# Side-chain replacements in a minibinder against an iron-sulfur cluster assembly accessory protein

The target was an iron-sulfur cluster assembly accessory protein from a Betaproteobacteria bacterium, possibly one domain of it: MITITQNAAERIRQSATESGMESPVLRVAAKPAADGTLEFGMGFDQERPGDTTVKLDGIVVVVAEPSREYVEGTRIDFVEMEPGDFRFIFAPAGEAGEP

The starting design was a 76-residue minibinder: RRIRLSEEEQREIARRFRRFMRDVGGEDDDDLTIYEIDAVRVRMKSGNTIFIYKIKFRDKNGNPKVWYYFRIFPPQ

In silico complex, binder last:
């Protein structure tokens, strides 16, 4: 199951409001690349037939079937990289809960 | 760390992003016009290196969109 931190959820909800979206849907997609890297993406989209839909901290998140196994155990966070510079980060499986 | 992409690197990321969107991103159209790519590199405690791209583009209808695209490199 994919998870999302409170910080990330708040920022995502704020972004939806700033964009005038009443019922925002966040698509999360993932696949492995031929070069051995793992690719992830997220952005606002609409629900589509065959999506797995999860509600996380008030956000409707959709994952298409090809991405489901690759998003398992991942975490979306919103972190300050530098003072005043915040970025979304996608922590792969095995990063969650690390002290 | 914010990274500066050369014109060739920007074109490569744009191509990879378009392929990613077609393959798994749920985008029904392939004609994405990318007009901004902002890149950051992060090293995780696990040893993973994550390139984070904030991509601003227009879909085929001209609507502006923002996606975050991540490339994750495992430890060597």
């Amino acid at each position: 199951m994919i998870t999302i931190t409170q910080n990330a959820a708040e920022r995502i909800r704020q972004s939806a409001t700033e964009s005038g979206m009443e019922s925002p849907v966040l698509r999360v997609a993932a696949k492995p690349a031929a070069d051995g890297t793992l690719e992830f993406g997220m952005g606002f989209d609409q629900e589509r037939p065959g999506d797995t839909t999860v509600k996380l901290d008030g956000i409707v998140v959709v994952v298409a079937e090809p991405s489901r196994e690759y998003v398992e155990g991942t975490r979306i966070d919103f972190v300050e990289m530098e003072p005043g510079d915040f970025r979304f980060i996608f922590a792969p499986a095995g990063e969650a809960g690390e002290p | 760390r914010r990274i500066r992409l050369s014109e060739e690197e920007q074109r490569e990321i744009a191509r990879r992003f378009r392929r990613f969107m077609r393959d798994v991103g749920g985008e029904d159209d392939d004609d994405l016009t990318i007009y901004e790519i902002d890149a950051v590199r992060v090293r995780m405690k696990s040893g993973n290196t994550i390139f984070i791209y904030k991509i601003k583009f227009r879909d085929k209808n001209g609507n502006p969109k923002v996606w975050y695209y991540f490339r994750i490199f495992p430890p060597q």

The site consisted mainly of target strands and adjoining loops. The binder's third strand paired with the target's through backbone hydrogen bonds, joining binder Tyr68, Phe70 and Ile72 to target Met42, Phe40 and Leu38, respectively. Phe20, in the binder's first helix, lay against target Ala29 to Lys31 and Glu39 to Gly41.

Nothing was measured experimentally; all structures and binding effects were computational predictions. Each round made replacements in the binder and compared the result with the parent, the best design up to that point.

## Round 1: Asn48 to Tyr

The prediction was that Asn48 to Tyr would leave binding about unchanged. In the binder's second strand, Asn48 had only grazed target Pro92 and Glu95. The tyrosine rested on Pro92, but this brought no clear advantage, and the parent was kept.

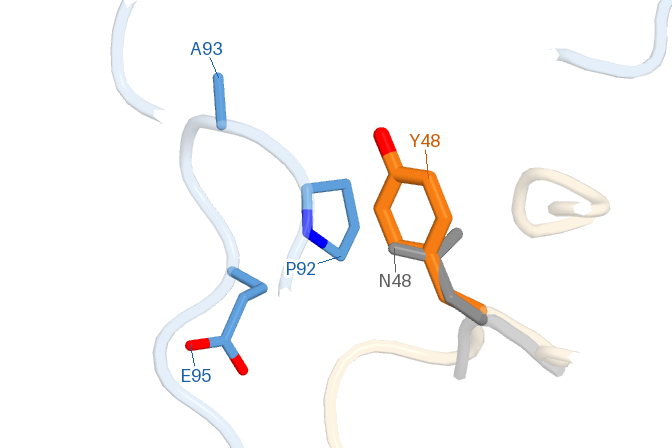
Asn48 to Tyr near target Pro92, Ala93 and Glu95, with the old side chain gray, the new one orange and target residues blue. Here and below, any dashes link polar atoms that lie close in one sampled model; the discussion ignores those that don't recur across predictions.

## Round 2: Tyr68 to Ile and Arg71 to Tyr

The pair Tyr68 to Ile and Arg71 to Tyr underperformed the parent in predicted binding. Ile68 preserved the backbone pairing and the contacts with target Met42 and Phe88. Tyr71 lay against target Glu39 but gave up arginine's salt bridge to target Asp35, a plausible cost.

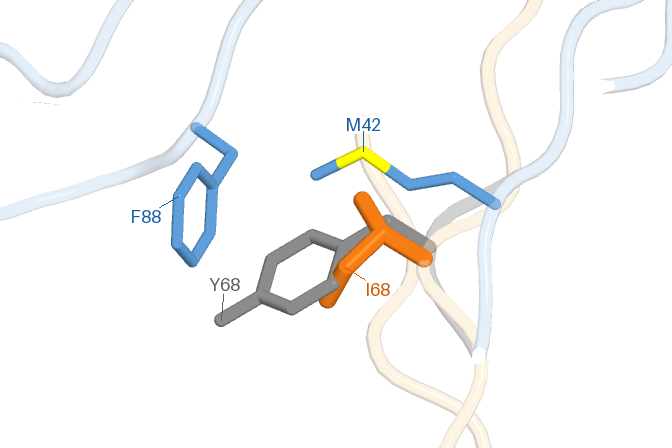
Tyr68 to Ile beside target Met42 and Phe88.

## Round 3: Asn48 to Asp and Arg71 to Tyr

Applied to this binder, Asn48 to Asp with Arg71 to Tyr was predicted to be detrimental. Asp48 found no stable partner, and Tyr71 traded the salt bridge for a hydrogen bond to target Asp35 and packing against Thr37 and Glu39. Both replacements made the binder more negative, which may have suited these acidic surroundings poorly.

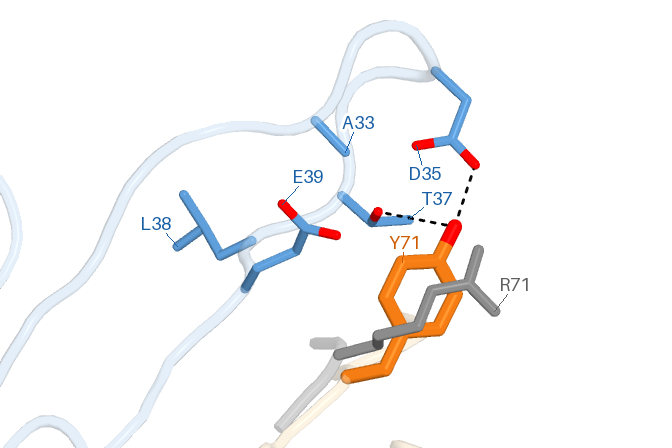
Arg71 to Tyr near target Asp35, Thr37 and Glu39.

## Round 4: Ile50 to Tyr

With Ile50 to Tyr, the binder ended up with better predicted binding. The second-strand isoleucine had scarcely reached target Phe90 and Pro92. Tyrosine packed against Phe90 and Glu95 and hydrogen-bonded to the Phe90 backbone, suggesting that its longer reach and polar tip suited the site. Binder Lys45 also gained a backbone hydrogen bond to target Glu98. This design became the parent.

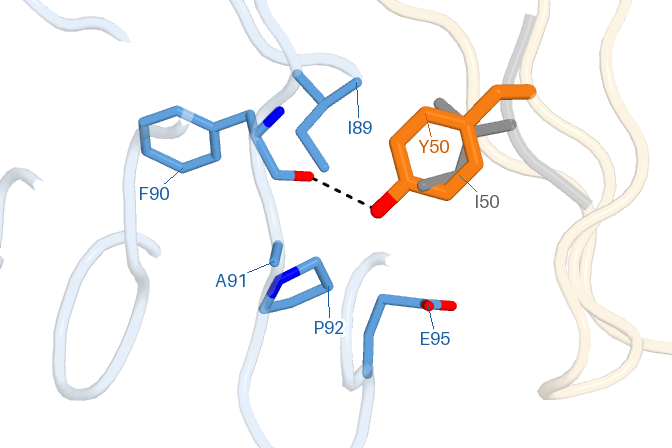
Ile50 to Tyr beside target Phe90, Pro92 and Glu95.

## Round 5: Phe73 to Trp and Pro74 to Lys

Phe73 to Trp with Pro74 to Lys was expected to weaken binding. At the end of the third strand, the larger ring met only the same target Thr37, and lysine, like proline, just brushed target Gly36. Neither added a partner, while binder Lys45 lost its backbone bond to target Glu98.

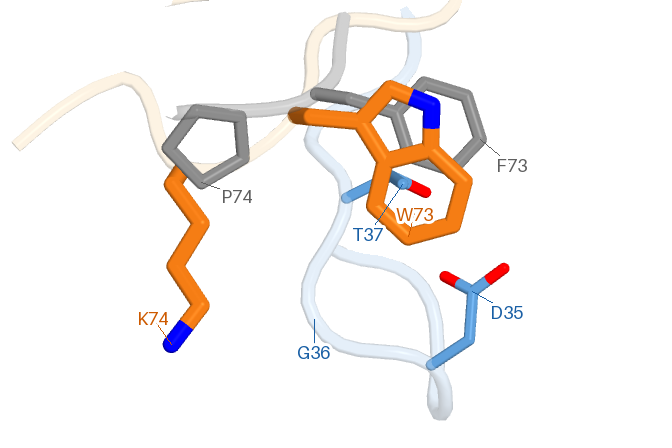
Phe73 to Trp and Pro74 to Lys near target Asp35, Gly36 and Thr37.

## Round 6: Tyr68 to His

The replacement Tyr68 to His roughly matched the parent in predicted binding. Histidine maintained the backbone bond to target Met42 and the packing against Met42 and Phe88, so a smaller ring apparently sufficed. The parent was retained.

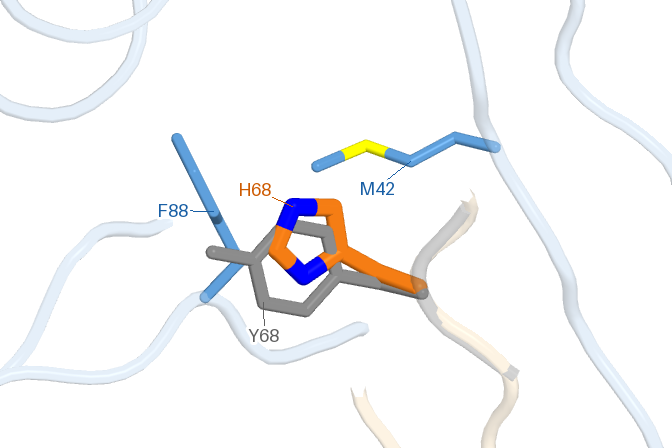
Tyr68 to His beside target Met42 and Phe88.

## Round 7: Arg16 to Asn and Ile72 to Leu

Arg16 to Asn combined with Ile72 to Leu was predicted to harm binding. Helix position 16 made only glancing contact before and after. Leu72 kept the strand pairing and touched target Pro92 but no longer Phe40. Leucine lacks the beta branch that favors strands, which may have mattered, although it was not tested alone.

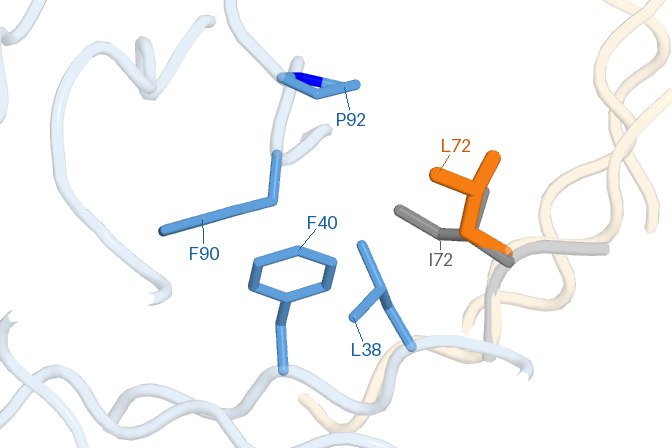
Ile72 to Leu among target Leu38, Phe40 and Pro92.

## Round 8: Val24 to Ala and Asn48 to Tyr

As for Val24 to Ala with Asn48 to Tyr, the binder came out with stronger predicted binding. In the helix, Ala24 gave up valine's contact with target Ala29, stayed against Lys31 and gained a backbone hydrogen bond to Ser67. Tyr48 packed against target Glu95, to which asparagine had hydrogen-bonded in this parent. Tyr48 had been neutral in round 1, but Tyr50 was now nearby, so neither replacement could take sole credit. Both were carried forward.

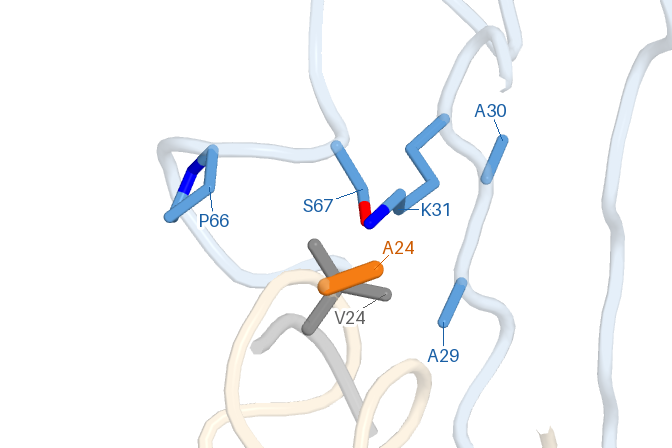
Val24 to Ala near target Ala29, Lys31 and Ser67.

## Round 9: Ala24 to Gln and Arg71 to Tyr

The expectation for Ala24 to Gln with Arg71 to Tyr was weaker binding. Gln24 left target Lys31 for Ala29 and formed hydrogen bonds with target Arg48 and Ser67. Tyr71 lay against target Thr37 and Glu39, where arginine had made only slight contacts in this parent. These added contacts did not explain the decline.

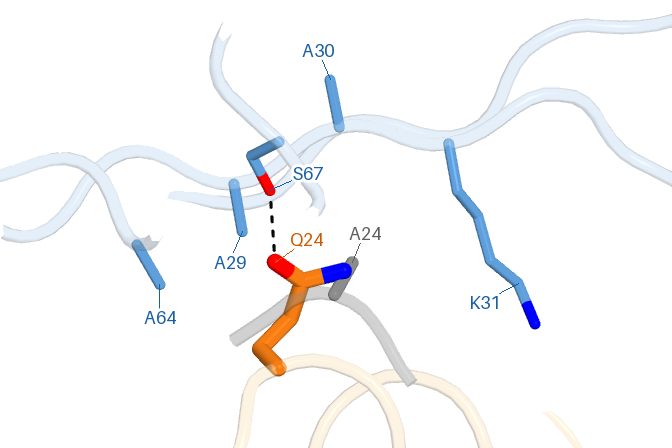
Ala24 to Gln near target Ala29, Lys31 and Ser67.

## Round 10: Met44 to Ile and Tyr48 to Val

The pair Met44 to Ile and Tyr48 to Val fell far below the parent in predicted binding. From the first strand, Met44 had spanned target Ile89, Gly97, Glu98 and Pro99, while Tyr48 had covered Glu95. Both branched replacements merely grazed Glu95, and binder Lys45 lost its hold on target Glu98. Hydrophobicity without reach seemed insufficient.

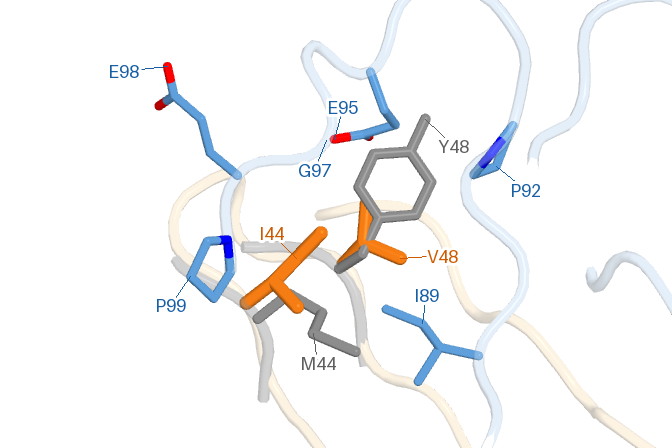
Met44 to Ile and Tyr48 to Val near target Ile89, Glu95 and Gly97 to Pro99.

## Round 11: Tyr48 to Thr

In this binder, Tyr48 to Thr was predicted to be unfavorable. Threonine offered target Glu95 a hydrogen bond in place of ring packing, and binder Tyr50 shifted toward target Phe90, losing its bond to Glu95 and its contact with Ile89. The ring at 48 may have helped position its neighbor.

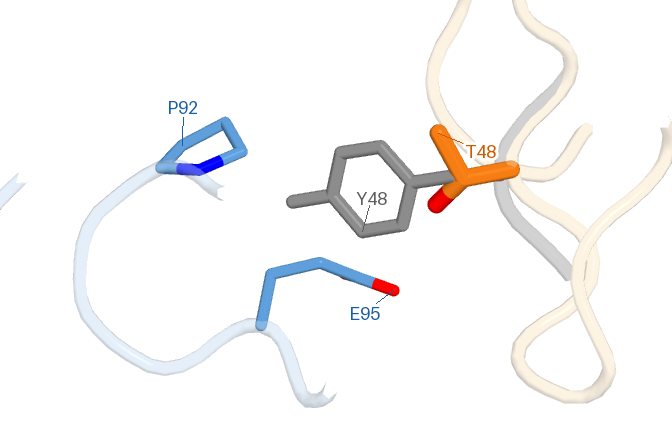
Tyr48 to Thr beside target Pro92 and Glu95.

## Round 12: Phe70 to Trp and Arg71 to Gly

With Phe70 to Trp and Arg71 to Gly, the binder ended up far worse in predicted binding. Trp70 retained target Phe40, Ile89 and Phe90 but lost Phe88, and Gly71 hardly contacted the target. The bulkier ring may have fitted poorly, or the flexible glycine may have loosened the pairing strand.

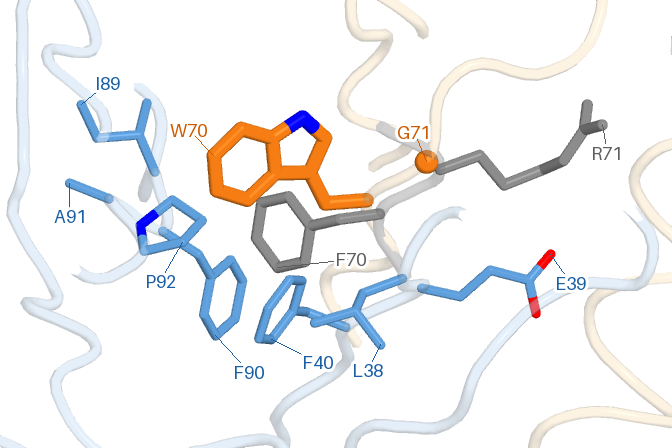
Phe70 to Trp and Arg71 to Gly near target Leu38, Phe40, Ile89 and Phe90.

## Round 13: Ser46 to Gly and Tyr50 to Ile

Ser46 to Gly with Tyr50 to Ile was expected to weaken binding greatly. Loop residue Ser46 and Tyr50 had each hydrogen-bonded to target Glu95. Both bonds disappeared with the hydroxyls, as did the tyrosine's packing against target Ile89 and Glu95. The result was consistent with round 4, though glycine could have shared the blame.

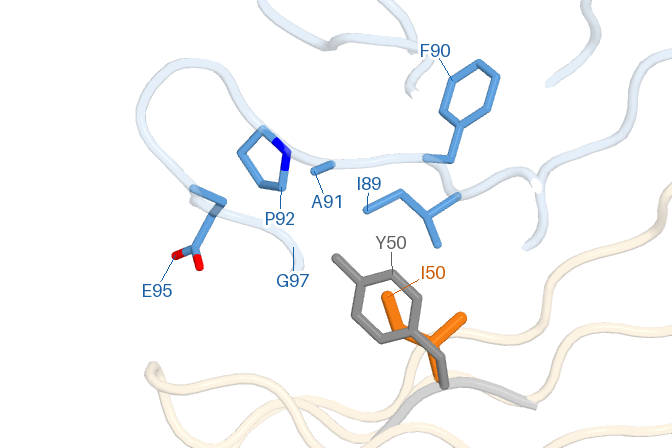
Tyr50 to Ile near target Ile89, Phe90 and Glu95.

## Round 14: Arg43 to Tyr and Met44 to Ser

Set against the parent, Arg43 to Tyr with Met44 to Ser underperformed in the prediction. Position 43 only skimmed target Pro99 with either residue. Ser44 hydrogen-bonded to target Glu95 but abandoned methionine's broad packing surface, again suggesting a need for length at this position.

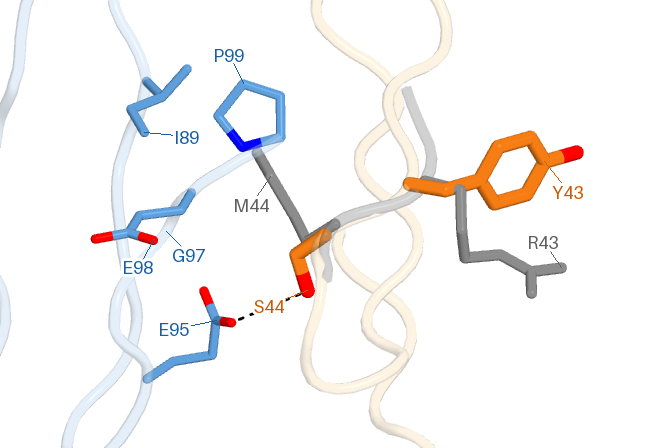
Arg43 to Tyr and Met44 to Ser near target Ile89, Glu95 and Pro99.

## Round 15: Gly25 to Ala and Ile72 to Val

Applied together, Gly25 to Ala and Ile72 to Val were predicted to be beneficial. Ala25 kept the backbone bond to target Arg48, and Val72 kept the pairing with target Leu38 and the packing against Phe40 and Pro92. Unchanged contacts could not explain the gain, although alanine favors helices more than glycine does and valine suits strands. Both entered the parent.

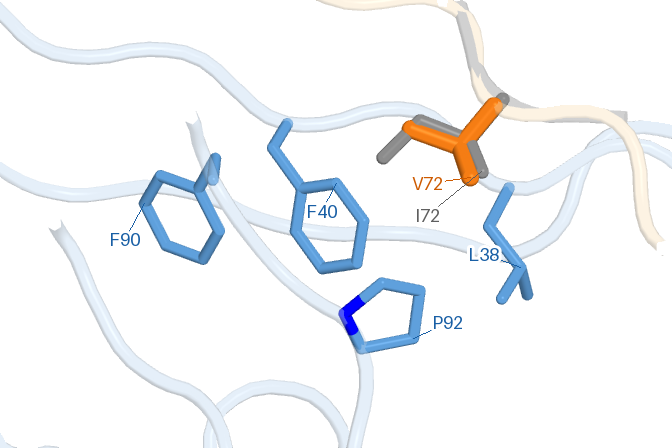
Ile72 to Val among target Leu38, Phe40 and Pro92.

## Round 16: Tyr69 to Phe and Phe70 to Val

As for Tyr69 to Phe with Phe70 to Val, predicted binding stayed about as before. Phe69 lost a hydrogen bond to target Glu39, and Val70 kept its backbone pairing but packed only against target Phe90. New contacts, from binder Arg16 to target Glu39 and binder Tyr50 to target Phe90, may have compensated. The parent stood.

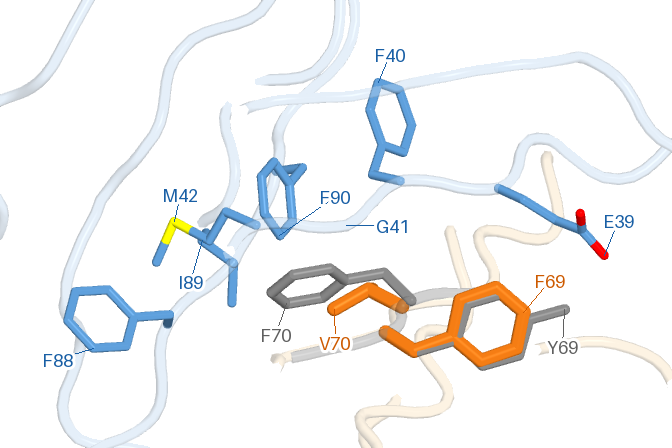
Tyr69 to Phe and Phe70 to Val near target Glu39, Phe40 and Phe90.

## Round 17: Ala24 to Asn

The prediction was that Ala24 to Asn would weaken binding. Asparagine still touched target Lys31, but the backbone bond to target Ser67 was lost, and binder Arg19 came close to the like-charged Lys31. A small, helix-favoring residue probably seated this segment better.

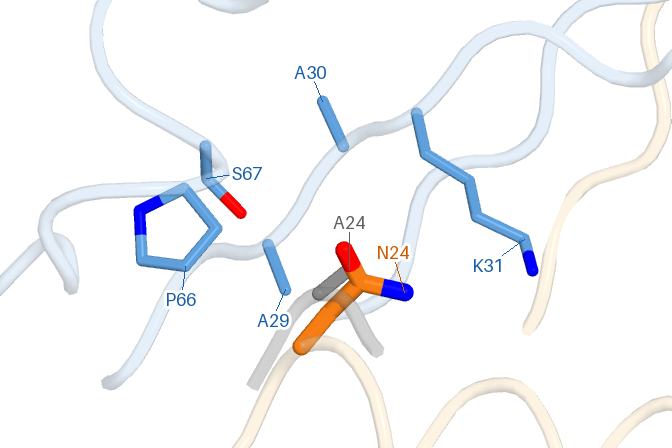
Ala24 to Asn near target Lys31 and Ser67.

## Round 18: Arg1 to Ser and Glu27 to Ile

The pair Arg1 to Ser and Glu27 to Ile outperformed the parent in predicted binding. Ser1 brushed target Glu82, whereas arginine had lacked a stable contact. Binder loop residue Glu27 had formed a salt bridge with target Arg48 but sat near the like-charged Asp45. Isoleucine removed that repulsion and packed against target Arg27 and Arg48, which may have outweighed the lost bridge. Both replacements were kept, their separate effects unknown.

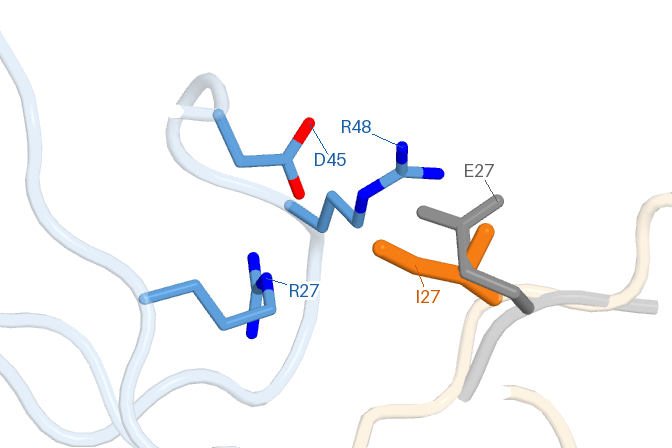
Glu27 to Ile among target Arg27, Asp45 and Arg48.

## Round 19: Tyr50 to Ile and Phe70 to Val

Applied to this binder, Tyr50 to Ile with Phe70 to Val was predicted to be detrimental. Ile50 lost tyrosine's contacts with target Ile89, Ala91 and Glu95, and Val70 lost target Met42, Phe88 and Ile89. Val70 had been tolerated in round 16, perhaps because Tyr50 had been there to compensate.

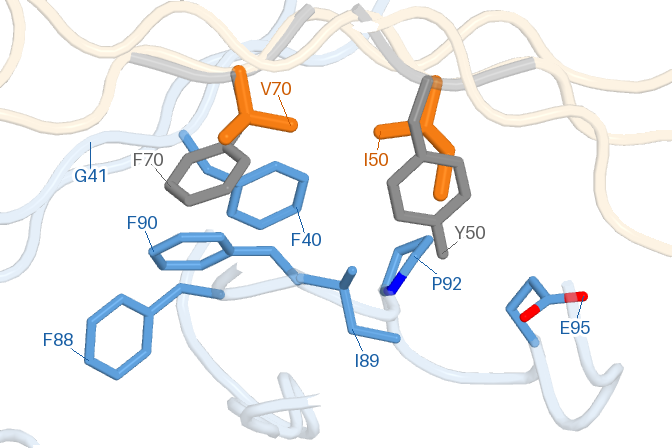
Tyr50 to Ile and Phe70 to Val near target Phe40, Ile89, Phe90 and Glu95.

## The final design

The best design came from round 18 and carried Ser1, Ala24, Ala25, Ile27, Tyr48, Tyr50 and Val72. It was predicted to bind far better than the start, with a confidently modelled interface.

Its sequence was: SRIRLSEEEQREIARRFRRFMRDAAGIDDDDLTIYEIDAVRVRMKSGYTYFIYKIKFRDKNGNPKVWYYFRVFPPQ

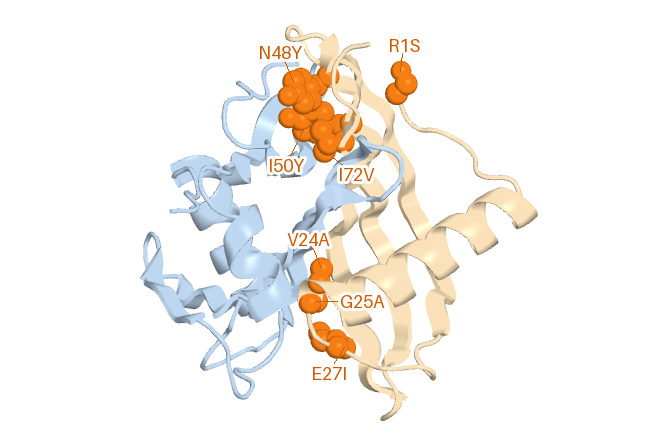
The final complex, with the target pale blue, the binder pale orange and side chains differing from the start as orange spheres.

## What the predictions favored for this target

The modelled interface rested on backbone pairing at binder positions 68, 70 and 72, flanked by Phe20 and Trp67, which were never varied. The predictions favored a beta-branched residue at 72 and accepted tyrosine or histidine at 68. Phe70 made broad hydrophobic contact, though valine was tolerated in one combination.

Along target Ile89 to Pro99, they favored reach and hydroxyl groups: flexible Met44, Ser46 and tyrosines at 48 and 50, with Tyr50 the clearest single gain. Around the binder's helix, they favored alanine at 24 and, as parts of pairs, alanine at 25 and nonpolar isoleucine at 27.

They disfavored shortening positions 44, 48 or 50 and placing an amide side chain at 24. Every design that replaced Arg71, near the target's acidic Asp35 and Glu39, also lost predicted binding, although that change was never isolated.